Changing a nanobody against a phage tail assembly chaperone-like protein

The surface this nanobody covers is made of helical residues and a neighbouring loop near the target's C-terminus, and it mixes hydrophobic side chains with charged ones. The target is a phage tail assembly chaperone-like domain-containing protein from Alteromonadales, possibly just one domain of it. All structures and binding changes here are a computational model's predictions, and none was observed in an experiment.

Target sequence: MENELFTQKQWNEIRDIRNRLLVETDWTQVSDSPLSESKRAEFNDYRTQLRNLPNQSESPDQVVWPAKPEL

Starting nanobody: DVQLVESGGGLVHPGGSLRLSCAASGRTSSIETMGWFRQAPGKDREFVAAILLTIDITYYADSVQGRFTISRDNDKNSVYLQMNSLKPEDTAVYYCAAHSRANISRRPERYAYWGRGTQVTVSS

Predicted structure:
Amino acid sequence: MENELFTQKQWNEIRDIRNRLLVETDWTQVSDSPLSESKRAEFNDYRTQLRNLPNQSESPDQVVWPAKPEL
Amino acid sequence: DVQLVESGGGLVHPGGSLRLSCAASGRTSSIETMGWFRQAPGKDREFVAAILLTIDITYYADSVQGRFTISRDNDKNSVYLQMNSLKPEDTAVYYCAAHSRANISRRPERYAYWGRGTQVTVSS
């Protein structure tokens, strides 16, 4: 169905953006990261929120994106 | 409240470029998304491009992907639309739009604030 394909494309976009944001913040979670423990925890919480985005809403355009922590 | 003012529209030959600006004023701290829609005579208003300021992510209509680039100032009160490789079908009134939710949406009804528009004409 045309609506199902359109919604599927929007969810693929959500997942692609989420994955890029996770890759961009992988460095915050490695064992030799230069971040303080508290800042590392902030990025961990951010990344947890990103991983949960597909479960936050039935509609992709109503998914609310978390703010990235400041360094 | 929020006011949006567009500028930079004009007449350009096919293949040319224009840069649109949108300045936001008022209670701008509530803005999470800024973007551009356009409307040609007799047609529905259509999505062009937007930036989700929360995570600095840009997204585009398929018809402009690769030709248009949306960007913003570091202070977050202005957004820009660089339009390259312009075609006659890009002729429209371009509207700046803004919205207080950190969503990715291409639907005009999701956007709460609108500018008056700026005319872009692509013609020989």

Residues are numbered sequentially along each chain, without an antibody numbering scheme. At the start, the binder's CDR2 loop lays L52, T54, I55 and I57 against target I17, L21, W65 and A67. Its CDR3 loop also meets W65 and reaches the target's acidic E13 and D61 with arginines. Every change is to the binder, and each mutant is made from, and compared with, the best design so far.

1. Problem: What happens when T54→K and Y59→L in CDR2 are combined with A102→V in CDR3? Solution: The mutant scores far below the starting design. T54 originally rests on target A67, Y59 grazes E13, and the backbone of A102 hydrogen-bonds to that of W65. The model cannot place the mutant reliably, and with three changes at once, none can be singled out.

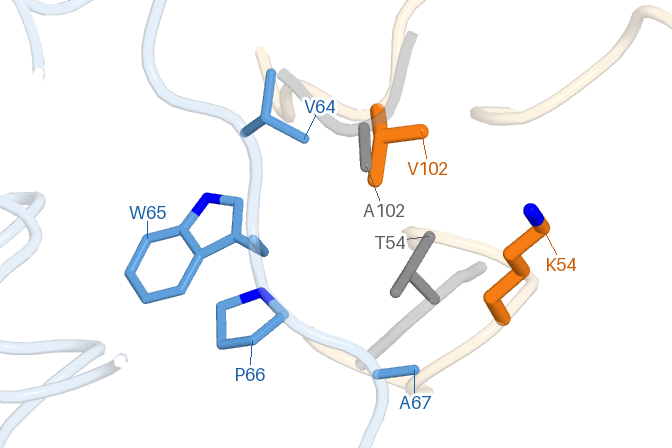
A102→V and T54→K near target V64, W65, P66 and A67, with old side chains gray, new ones orange and target residues blue. The close-ups each come from a single predicted structure, whose polar contacts are dashed; the discussion ignores those that don't recur across predictions.

2. Problem: How does N103→H in CDR3 fare? Solution: Predicted affinity decreases. The asparagine lies against target D61 and hydrogen-bonds to the backbone of V63. With histidine the binding arrangement is uncertain; its larger, rigid ring may fit poorly so close to the target's main chain.

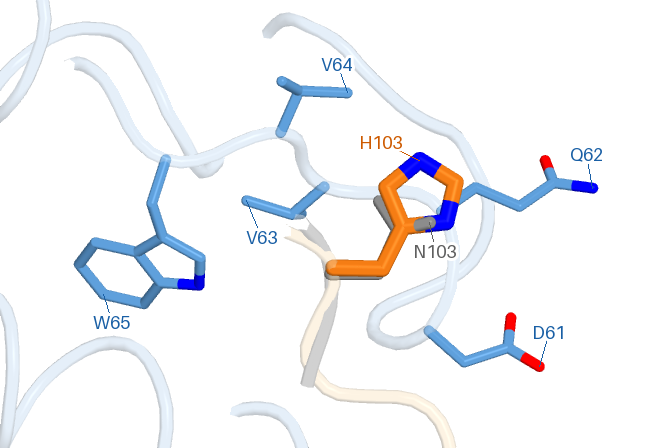
N103→H beside target residues D61 through W65.

3. Problem: What does R106→N in CDR3 do? Solution: Computed binding goes down. The arginine forms a salt bridge with target E13, and no dependable structure emerges without it. Asparagine is short and neutral, so it probably supplies neither the reach nor the charge for that pairing.

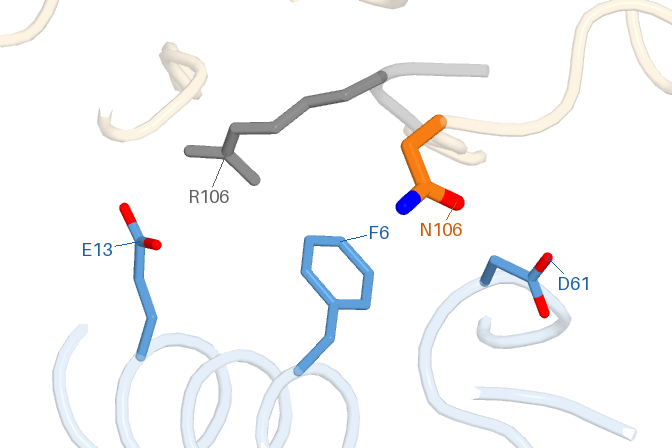
R106→N with target F6, E13 and D61.

4. Problem: What is the effect of I104→V in CDR3? Solution: The mutant is less likely to bind, by the model. I104 sits against target W65, whereas the valine version has no well-defined position on the target. Valine is one carbon smaller and may leave a gap beside the tryptophan ring.

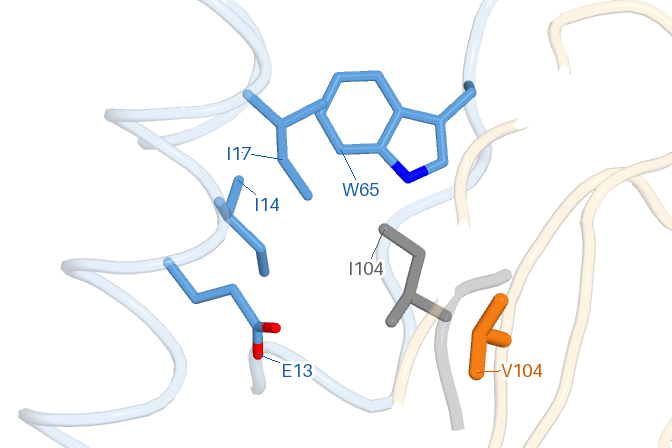
I104→V among target E13, I14, I17 and W65.

5. Problem: How does the design respond to L52→R in CDR2? Solution: This change is predicted to diminish binding greatly. L52 is another hydrophobic partner of target W65, and the modelled complex becomes unreliable once it is replaced. Arginine can stack on aromatic rings, but here its length and charge are probably hard to accommodate.

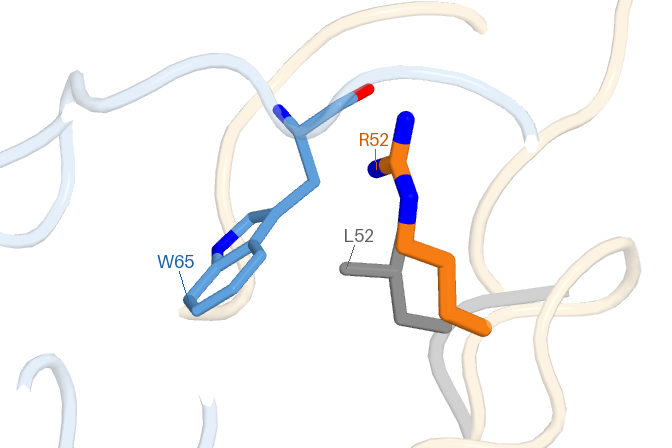
L52→R beside target W65, with the mutant laid onto the earlier design's pose.

6. Problem: What follows from N103→T in CDR3? Solution: Predicted affinity increases, and this mutant becomes the best design so far. Threonine gives up the asparagine's contacts with target D61 and V63 and settles against Q62 and V64. In CDR2, I55 gains contact with target A67, and I57 with L21. A compact side chain with a methyl group seems to suit this stretch, even at the cost of a hydrogen bond.

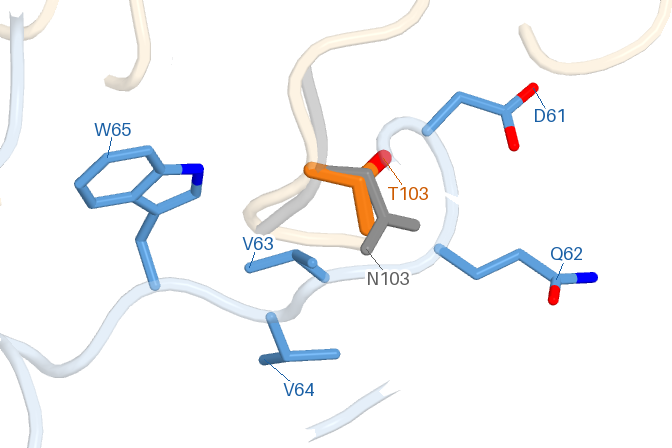
N103→T alongside target D61, Q62, V63, V64 and W65.

7. Problem: What comes of I55→T in CDR2 together with A102→N and T103→I in CDR3? Solution: Computed binding goes down sharply. Beforehand, I55 touches target W65, A67 and K68, A102 makes its backbone bond to W65, and T103 lies on Q62 and V64. The mutant's placement is unresolved. Less hydrophobic surface at 55 or more bulk at 102 or 103 could each be responsible.

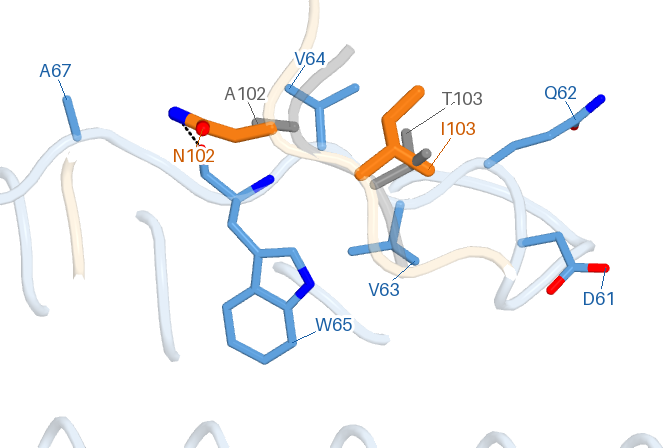
T103→I and A102→N near target residues D61 through W65 and A67.

8. Problem: What does A102→V do on its own? Solution: The mutant scores far below the best design so far. The model no longer gives a trustworthy complex. Although the alanine's hydrogen bond to target W65 uses only backbone atoms, it requires a close approach that a branched side chain may obstruct. This change could therefore have been enough to account for mutant 1.

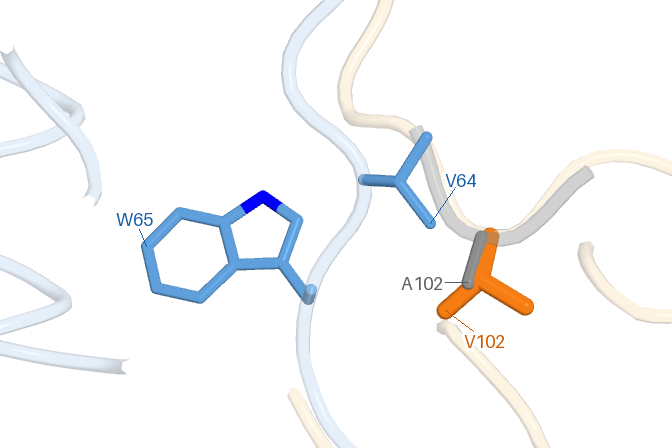
A102→V next to target V64 and W65.

9. Problem: How do H99→K, S100→E and I104→L, all in CDR3, fare together? Solution: They are predicted to boost binding, and all three are carried forward. Positions 99 and 100 make no lasting contact with the target before or after. L104 keeps the isoleucine's contact with target W65 and adds one with E13. Leucine's different branching may fill the space better, but its share of the gain cannot be separated from the others'.

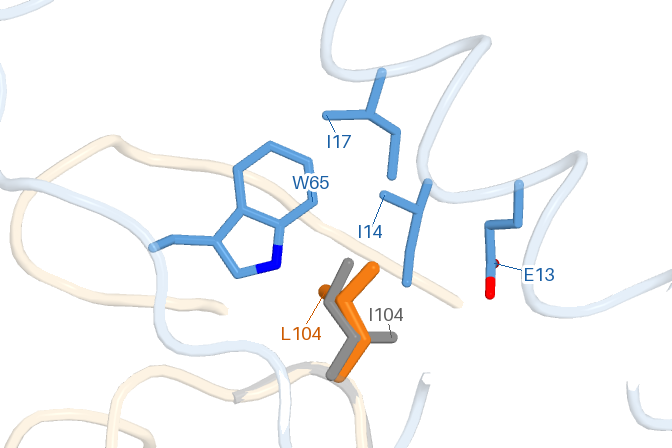
I104→L with target E13, I14, I17 and W65.

10. Problem: What is the result of T58→P in CDR2? Solution: Predicted affinity is essentially unchanged, and T58 stays. Neither residue engages the target consistently. Proline restricts the backbone, but this position apparently tolerates it.

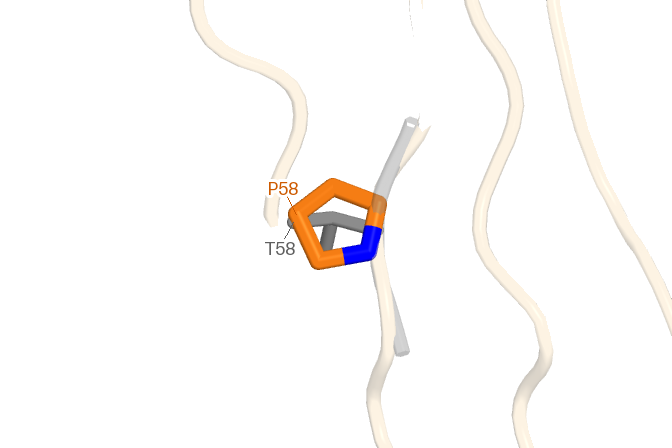
T58→P, with no target residue close enough to be drawn.

11. Problem: What happens with R107→P in CDR3? Solution: By the model, the mutant is less likely to bind. R107, initially in a salt bridge with target D61, only brushes it by this stage, and proline makes no stable contact. Binder I57 gains contact with target W65, but L104 loses E13 and S105 loses a hydrogen bond to D61. These losses nearby suggest that proline distorts the loop.

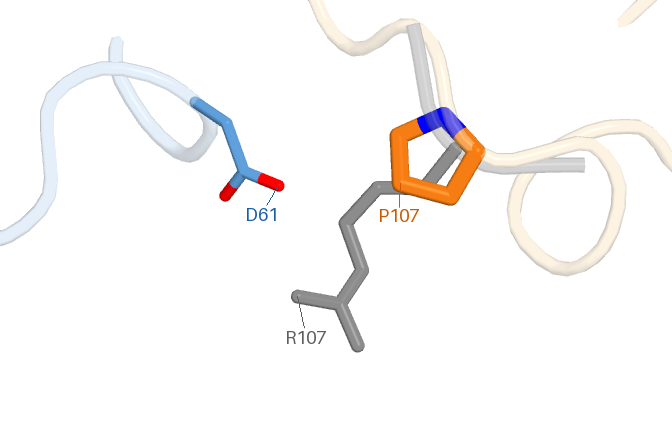
R107→P near target D61.

12. Problem: How does I57→F in CDR2 affect the design? Solution: Predicted affinity decreases steeply. Isoleucine touches both I17 and L21 on the target helix, while phenylalanine keeps only I17. The salt bridge from binder framework residue D62 to target K9 disappears, as do the contacts of L104 and R106 with target E13. The bulky ring may push the binder away from that helix.

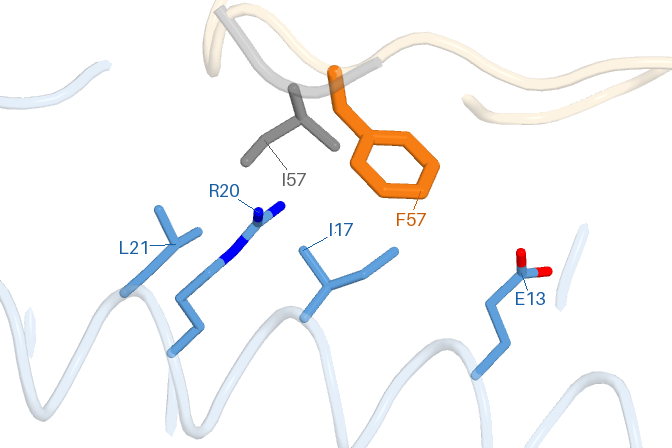
I57→F with target E13, I17, R20 and L21.

13. Problem: What does R106→N do now that CDR3 carries K99, E100, T103 and L104? Solution: Computed binding goes down by a wide margin. The arginine is still paired with target E13 before the change, and the asparagine mutant again cannot be positioned with confidence. The remodelled loop appears to depend on this salt bridge too.

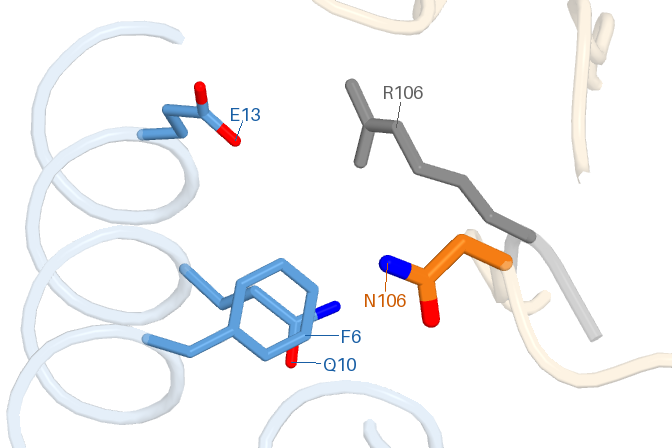
R106→N with target F6, Q10 and E13.

14. Problem: What is the outcome of L104→V, R107→E and R110→L in CDR3? Solution: The mutant is much less likely to bind, by the model. Its binding mode is unclear. The changes shrink the side chain touching target E13 and W65, put a negative charge near target D61, and remove R110's salt bridge to D61. Valine at 104 has already scored lower alone, but all three may contribute.

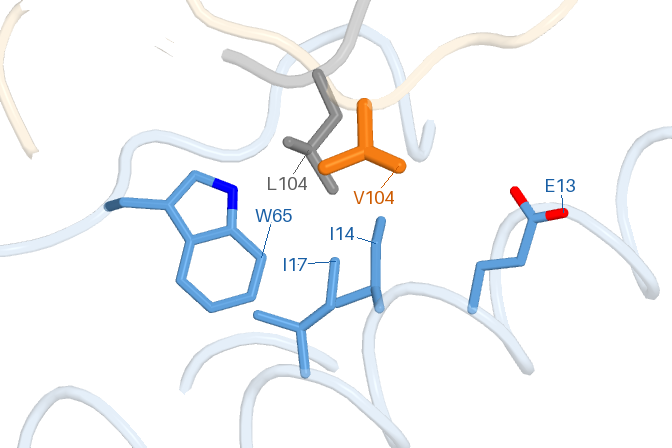
L104→V among target E13, I14, I17 and W65.

15. Problem: How does I57→V in CDR2 work out with T103→Y and L104→Y in CDR3? Solution: The combination is predicted to diminish binding severely. The old residues cover target I17 and L21, Q62 and V64, and E13 and W65, respectively, and no convincing complex is found with the new ones. Two adjacent tyrosines may crowd the interface, or valine may fall short of the helix.

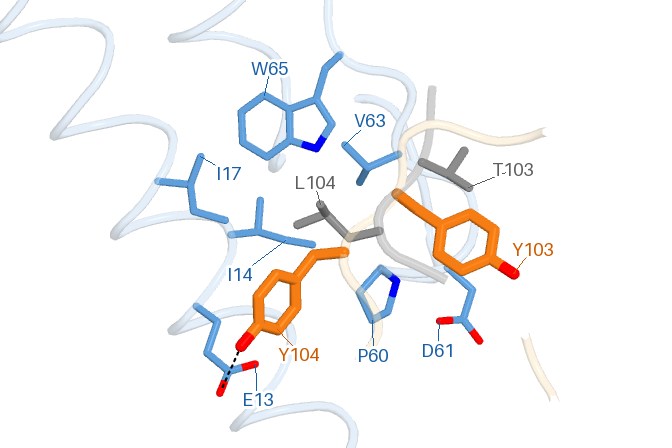
L104→Y and T103→Y near target E13, I17, D61, V63 and W65.

16. Problem: What follows from L52→F and T54→S in CDR2 plus T103→G in CDR3? Solution: The mutant scores far below the best design so far. The binder shifts on the target. F52 keeps target W65 and adds I17, S54 skims L21 and K68 where threonine skimmed A67 and K68, and G103 trades Q62 and V64 for a backbone hydrogen bond with V63. Binder I55 picks up target R20 and E24, and I57 exchanges L21 for R20. Binder D62 loses target K9, and A102 loses its backbone bond to W65. The new contacts apparently cannot offset the losses, though no single change can be blamed.

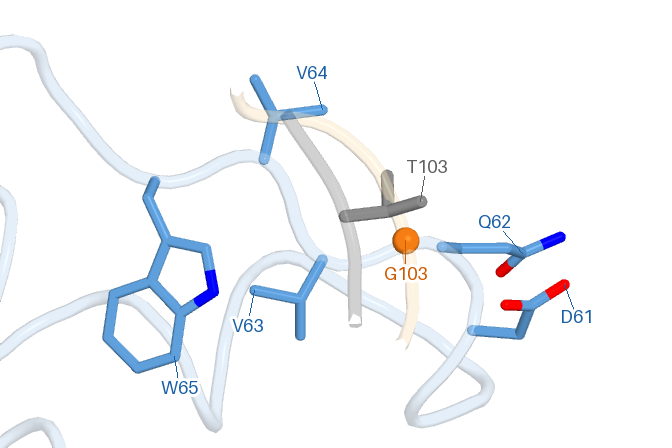
T103→G beside target residues D61 through W65.

17. Problem: What is the effect of R106→Q in CDR3? Solution: Predicted affinity decreases. The salt bridge to target E13 is gone, the glutamine only just reaches D61, and binder L104 loses E13 as well. Glutamine is longer than asparagine but equally neutral, which suggests that positive charge matters here.

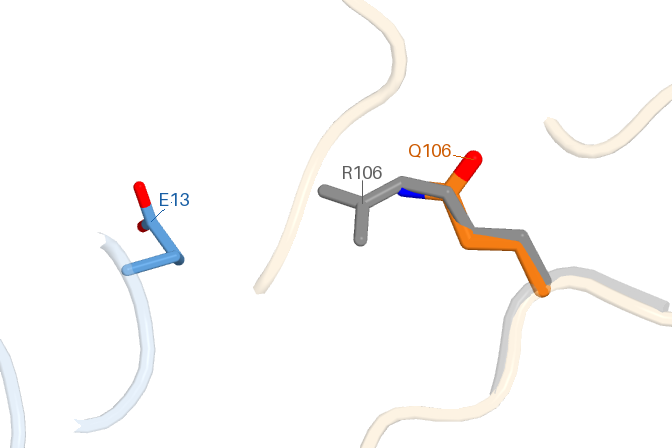
R106→Q with target E13.

18. Problem: What does E32→K in CDR1 do? Solution: Computed binding goes up, and the change is kept. Neither side chain stays in touch with the target, yet CDR2 gains contacts: T54 forms a backbone hydrogen bond with target K68, I55 meets P66, and I57 meets W65. No direct contact explains this. The charge reversal may help the loops settle, or may complement the target's net negative charge.

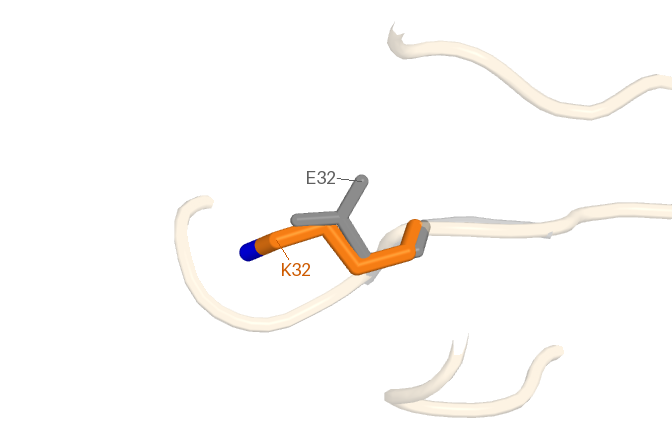
E32→K, with no target residue near enough to be drawn.

Mutant 18 is the best design overall, carrying E32→K, H99→K, S100→E, N103→T and I104→L. It scores far above the start, and the model is confident about its interface.

Final nanobody: DVQLVESGGGLVHPGGSLRLSCAASGRTSSIKTMGWFRQAPGKDREFVAAILLTIDITYYADSVQGRFTISRDNDKNSVYLQMNSLKPEDTAVYYCAAKERATLSRRPERYAYWGRGTQVTVSS

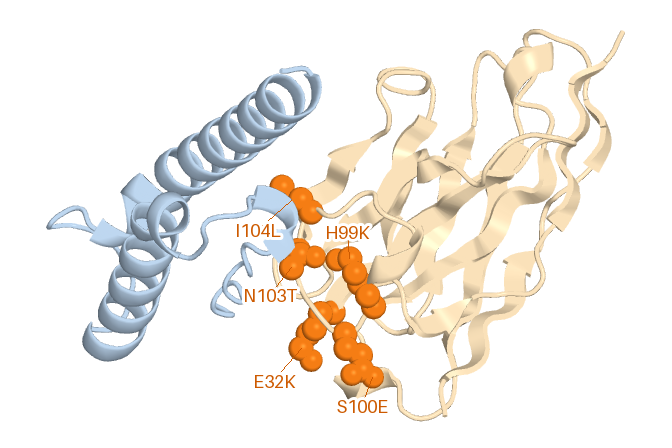
The whole final complex, with the target pale blue, the binder pale orange and side chains that differ from the start as orange spheres.

For this target, the predictions favor surrounding W65 with medium-sized aliphatic side chains: binder L52, I55, I57 and L104. I55 and I57 also extend this hydrophobic patch across target I17, L21, Y46 and P66. Along the target's loop, they favor a small alanine at binder position 102 and a compact threonine at 103, with A102 and T54 making backbone hydrogen bonds to target W65 and K68.

Around that core, the predictions favor complementary polar groups: binder R106 for target E13, R110 and S105 for target D61, and binder D62 for target K9. Lysine is preferred to glutamate at binder position 32, even without a steady contact. The changes to avoid, by the model, are arginine at 52, phenylalanine at 57, valine at 102 or 104, histidine at 103, a neutral amide at 106 and proline at 107.